# Mutating a minibinder against a pentapeptide repeat protein

The target is a bacterial pentapeptide repeat-containing protein: MKRTILVFLSFWLSTIAWAFNQAHFDRLMQTKRCLECDLADMNLRNENLKGAVLVDSNLQRANLWDVDLQIAFLQRVNFQRAYLQGAKLMGADMRSASFQGADLRGANLENANLQGANFDGANLEKAQLTGALMLGAKLCNTVMPDGHVEYSGCILTGQ

The starting binder has 64 residues: MNPAGFTEAELELFDAVDRILKRVGGARRSGIEPDPEDVRRLYALSEELHDQADRRIEAERRAR

The site lies almost entirely on target loops, where hydrophobic Leu35, Val53, Ile71, Phe73 and Met90 mix with charged Arg33, Lys50, Asp93, Arg95 and Glu110. The binder meets it with an N-terminal loop and two helices.

All structures and binding outcomes here are computed, and none has been measured. Each round mutates the working design, the best so far, beginning with the starting binder.

## D18L/R28K

In binder helix 1, Asp18 and Arg28 form salt bridges with target Lys50 and Glu110, respectively. If built, would D18L/R28K outbind the working design?

Probably not; it is predicted to fall short and has no reliable pose. Leucine cannot keep a salt bridge and lysine is shorter than arginine, so either mutation could be responsible.

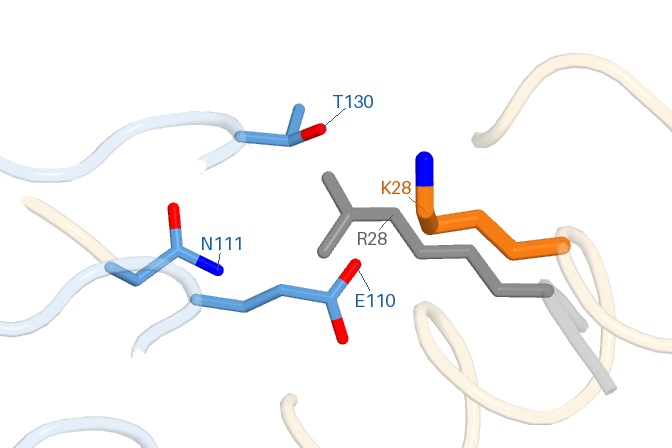
R28K is shown near target Glu110, Asn111 and Thr130, with the old side chain gray, the new one orange and target residues blue. Each close-up shows one of several predicted models, with close polar atoms joined by dashes; only those that persist from model to model count as bonds in the text.

## F6I/H50Y

Binder Phe6, in the loop, and His50, in helix 2, both rest against target Phe73, and His50 also meets target Asp93. Would binding stay the same with F6I/H50Y?

No, predicted binding decreases. The variant's placement is uncertain, but losing one ring and enlarging another may spoil the fit.

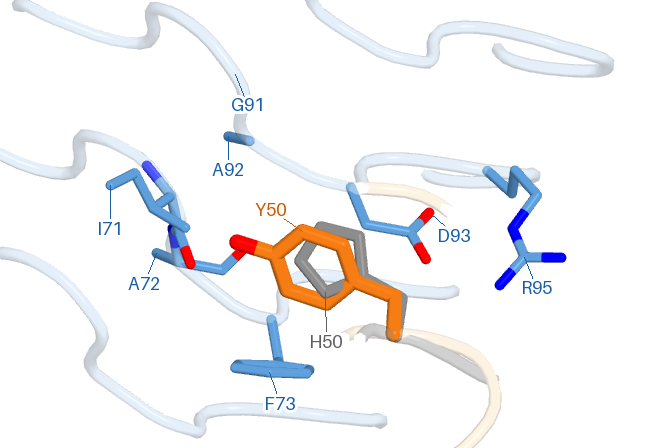
H50Y is overlaid on the earlier pose, near target Phe73 and Asp93.

## D18A/E60Y

Binder Asp18 pairs with target Lys50, and Glu60, late in binder helix 2, with target Arg33. Is the binder worse after D18A/E60Y?

Yes, it is expected to bind worse. No dependable pose emerges, though removing both acids plausibly sacrifices their charge pairing.

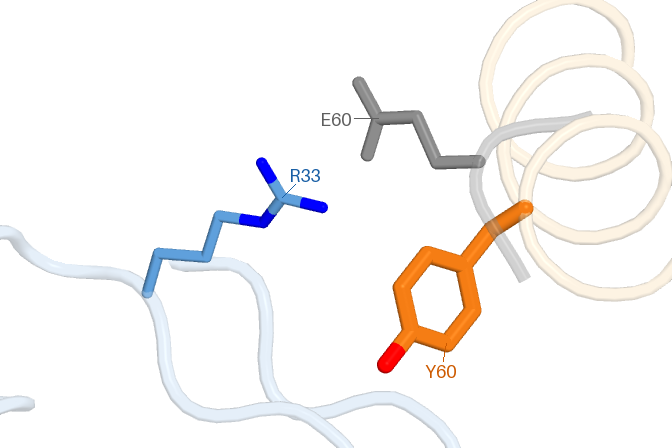
E60Y is laid onto the earlier pose beside target Arg33.

## F6L/L49K

Binder Phe6 and helix 2 residue Leu49 both touch target Phe73. What does F6L/L49K do to binding?

It weakens modelled binding and leaves the new contacts unclear. Leucine may cover the target ring less well, or lysine may be costly to bury.

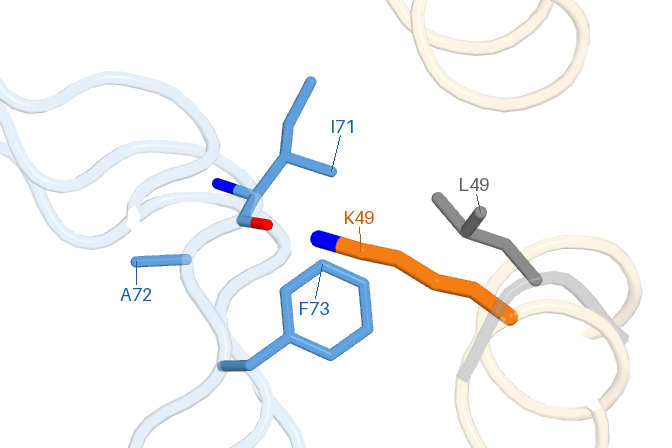
L49K is superimposed on the earlier pose, near target Ile71 and Phe73.

## D18G/R28E

Besides their salt bridges, binder Asp18 touches target Ile71 and binder Arg28 touches target Thr130. Would a D18G/R28E variant beat the working design?

Probably not; its computed binding is poorer and its position unresolved. Glycine may loosen the helix, while glutamate could repel target Glu110.

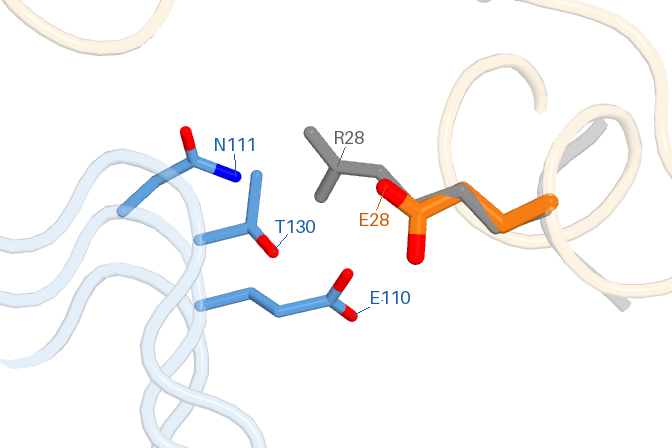
R28E is placed on the earlier pose, near target Glu110 and Thr130.

## E60Q

Binder Glu60 pairs with target Arg33. If E60Q were the only difference, would binding hold?

No, it is predicted to drop. There is no trustworthy pose, but glutamine is close to glutamate in size, which points to the lost charge.

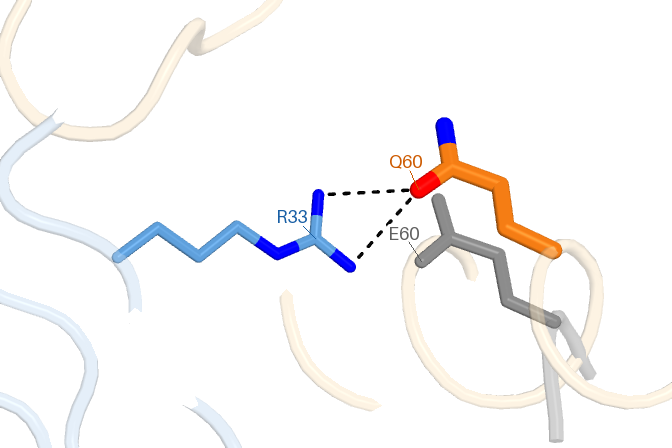
E60Q appears beside target Arg33.

## L42T/E60T

In binder helix 2, Leu42 leans on target Asn111 while Glu60 reaches target Arg33. Does L42T/E60T make a worse binder?

Yes, by prediction it does, and it cannot be placed with confidence. Threonine offers less nonpolar surface at 42 and no charge at 60, and either loss might matter.

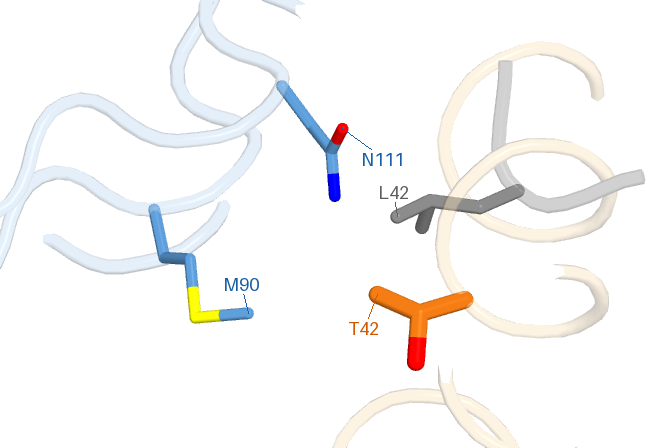
L42T is shown with target Met90 and Asn111.

## V39S/E60V

Val39, in binder helix 2, only grazes target Asn111, whereas binder Glu60 has its salt bridge. How does V39S/E60V affect binding?

Predicted binding weakens, with no clear docking position. Losing the acid is again a plausible cause, although serine may contribute.

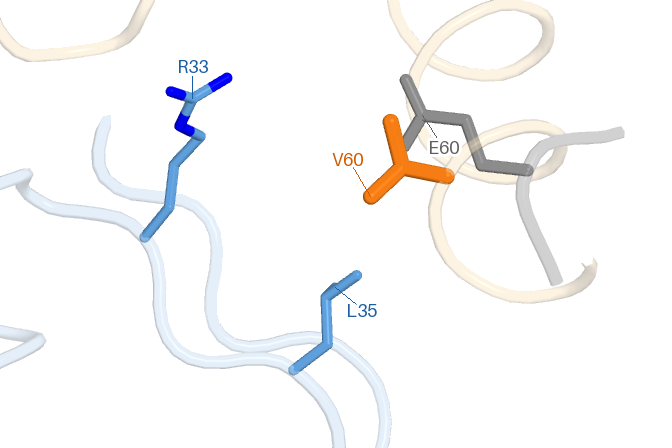
E60V is drawn with target Arg33 and Leu35.

## D18L/K22G

In binder helix 1, Asp18 attracts target Lys50, while Lys22 puts a like charge near it. Would D18L/K22G, once built, outdo the working design?

Probably not; it is expected to trail, and its pose is doubtful. Any relief from repulsion may be outweighed by the lost salt bridge or a floppier helix.

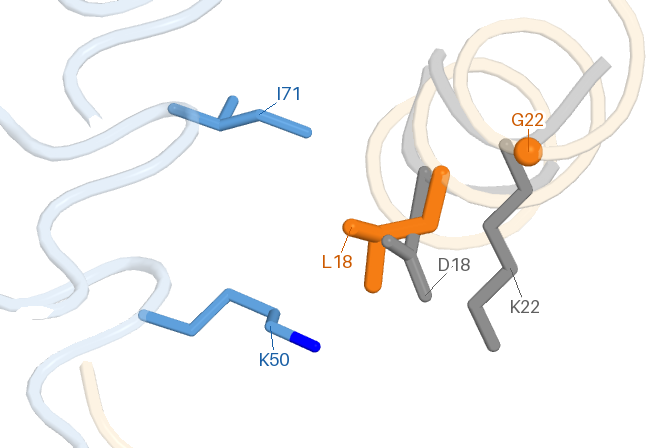
D18L/K22G appears with target Lys50 and Ile71.

## D54N

Asp54, in binder helix 2, hydrogen-bonds to target Gln75 and pairs with target Arg95, but also lies near target Asp93. Would D54N alone leave binding unchanged?

No, predicted binding increases, and D54N joins the working design. Asn54 gives up the salt bridge but hydrogen-bonds to target Gln75 and Asp93 and contacts Phe73. Turning repulsion between acids into a hydrogen bond probably repays the loss.

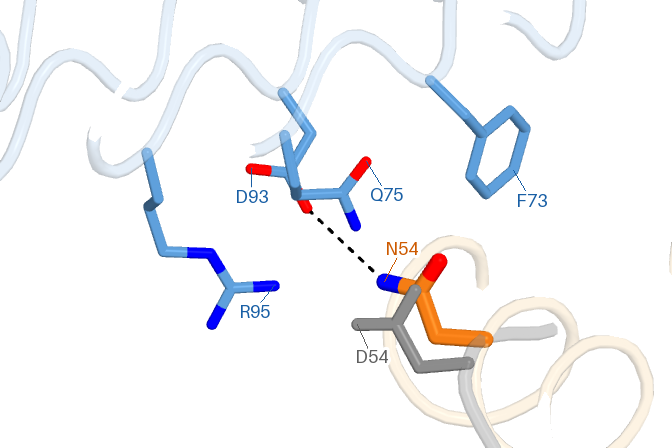
D54N is shown among target Phe73, Gln75, Asp93 and Arg95.

## G25V/L49F

Gly25, in binder helix 1, scarcely reaches target Glu110, and binder Leu49 lies against target Phe73. Is the binder worse after G25V/L49F?

No, it is predicted to bind far better, and both mutations carry forward. Val25 meets target Met90 and Glu110, while Phe49 spans target Ile71 and Phe73. Binder Arg28 gains a hydrogen bond to target Asn111, and binder His50 another to the backbone of target Ile71, though some packing elsewhere is lost. The larger hydrophobic side chains probably fill spare space, but their contributions cannot be separated.

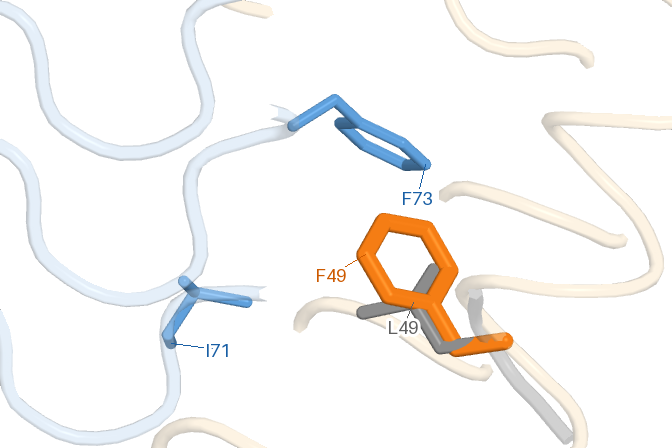
L49F is drawn beside target Ile71 and Phe73.

## I57V

Ile57, in binder helix 2, sits against target Leu35 and Val53. What does I57V do to binding?

It weakens computed binding, so isoleucine stays. Val57 keeps target Leu35 but trades Val53 for Val55, and binder Arg61 loses packing against target Leu35 and Glu36. Despite new polar contacts elsewhere, the smaller side chain may fill this patch less well.

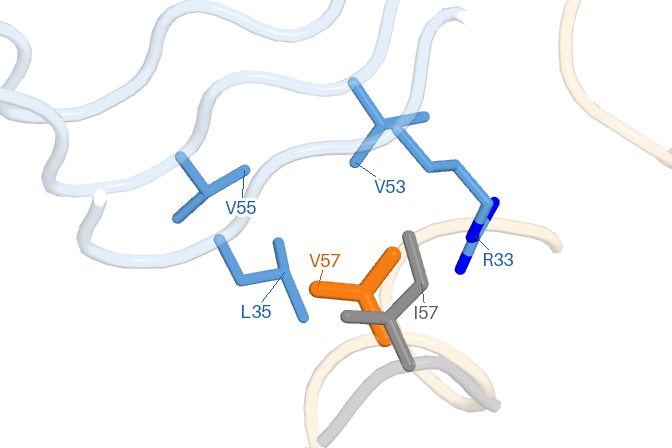
I57V appears near target Leu35, Val53 and Val55.

## I57V/E60Q

Binder Ile57 covers target Leu35 and Val53, a turn from binder Glu60 and its bridge to target Arg33. Would I57V/E60Q beat the working design?

Probably not; it is predicted to fall far short. Val57 retains only target Leu35, and Gln60 makes a hydrogen bond in place of the salt bridge. The drop exceeds that of I57V alone, again suggesting that the charge matters.

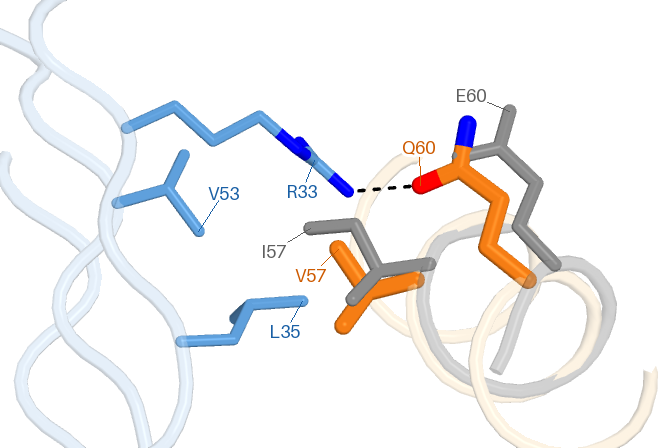
I57V/E60Q is shown with target Arg33, Leu35 and Val53.

## Q52R/N54L

In binder helix 2, Gln52 has no lasting target contact, while Asn54 touches target Phe73 and hydrogen-bonds to target Gln75. Would binding remain the same with Q52R/N54L?

No, modelled binding increases, and both mutations are kept. Leu54 loses the hydrogen bond but nestles against target Val55 and Phe73, while Arg52 finds no steady partner. Binder Ala4 and His50 gain hydrogen bonds with target Arg33 and Ala72, respectively. Hydrophobic packing at 54 is a plausible reason, though neither mutation is tested alone.

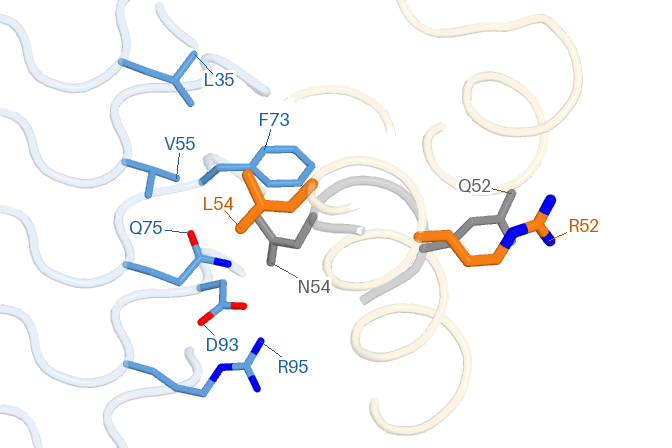
Q52R/N54L is drawn with target Val55, Phe73, Gln75 and Asp93.

## H50K

Binder His50 hydrogen-bonds to the backbone of target Ile71 and Ala72, and touches Ile71, Phe73 and Asp93. Does H50K make a worse binder?

Yes, it is expected to bind far worse. Lys50 keeps those packing partners but bonds to the backbone of target Gly91 instead, and binder Arg29 loses its salt bridge to target Glu110. A flexible lysine probably cannot reproduce the ring's hydrogen-bond geometry.

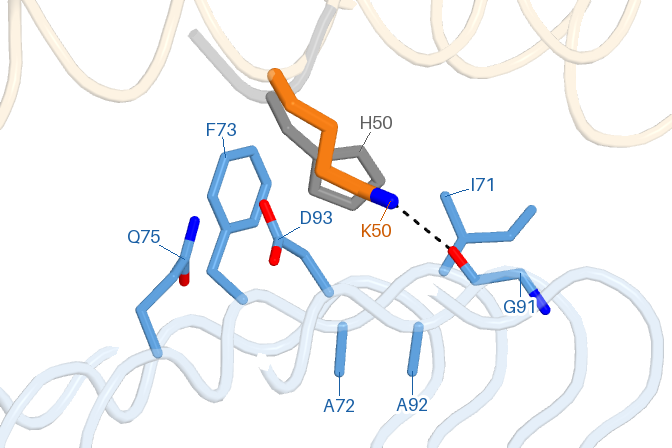
H50K appears among target Ile71, Ala72, Phe73, Gly91 and Asp93.

## R29K

Arg29, in binder helix 1, pairs with target Glu110. What does R29K do to binding?

Nothing notable; predicted binding holds steady, and the working design keeps arginine. Lys29 makes no persistent target contact, so the bridge seems dispensable, perhaps because binder Arg28 already engages the same glutamate.

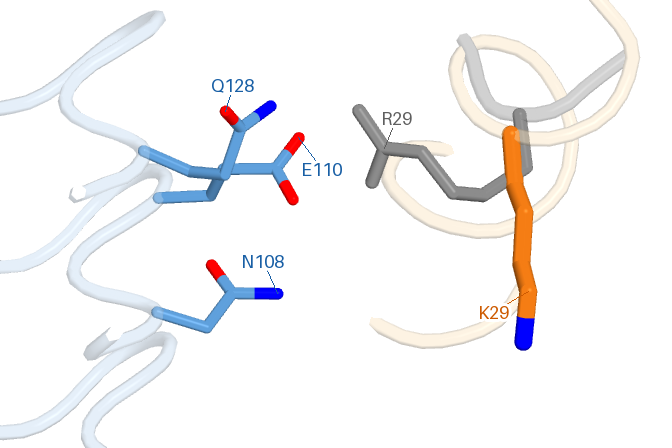
R29K is shown near target Asn108, Glu110 and Gln128.

## G25V/L49F/Q52R/D54L

The best design carries these mutations relative to the start. It is predicted to bind far better than the starting binder, with a confidently modelled interface.

Its sequence is: MNPAGFTEAELELFDAVDRILKRVVGARRSGIEPDPEDVRRLYALSEEFHDRALRRIEAERRAR

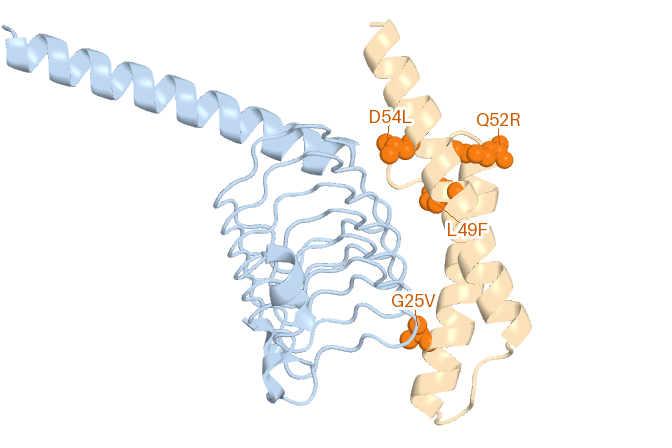
The whole complex shows the target in pale blue and the binder in pale orange, with the G25V/L49F/Q52R/D54L side chains as orange spheres.

## What does this target want from a binder?

The predictions favor hydrophobic cover over target Ile71 and Phe73, supplied by binder Phe6, Phe14, Val17, Leu21, Phe49 and Leu54. Binder Val25 extends the packing toward target Glu110, and Ile57 covers target Leu35 and Val53. The support for binder Val25, Phe49 and Leu54 comes from paired mutations. Within this core, histidine is favored at binder position 50, where it bonds to the target backbone.

Around the core, the predictions favor complementary charges: binder Glu60 for target Arg33 and, on less direct evidence, binder Asp18 for target Lys50 and binder Arg28 for target Glu110. Not every salt bridge seems needed, as binder positions 29 and 54 suggest. In the binder, the predictions argue most clearly against neutralizing Glu60, putting lysine at 50, shortening Ile57 or leaving aspartate at 54 beside target Asp93.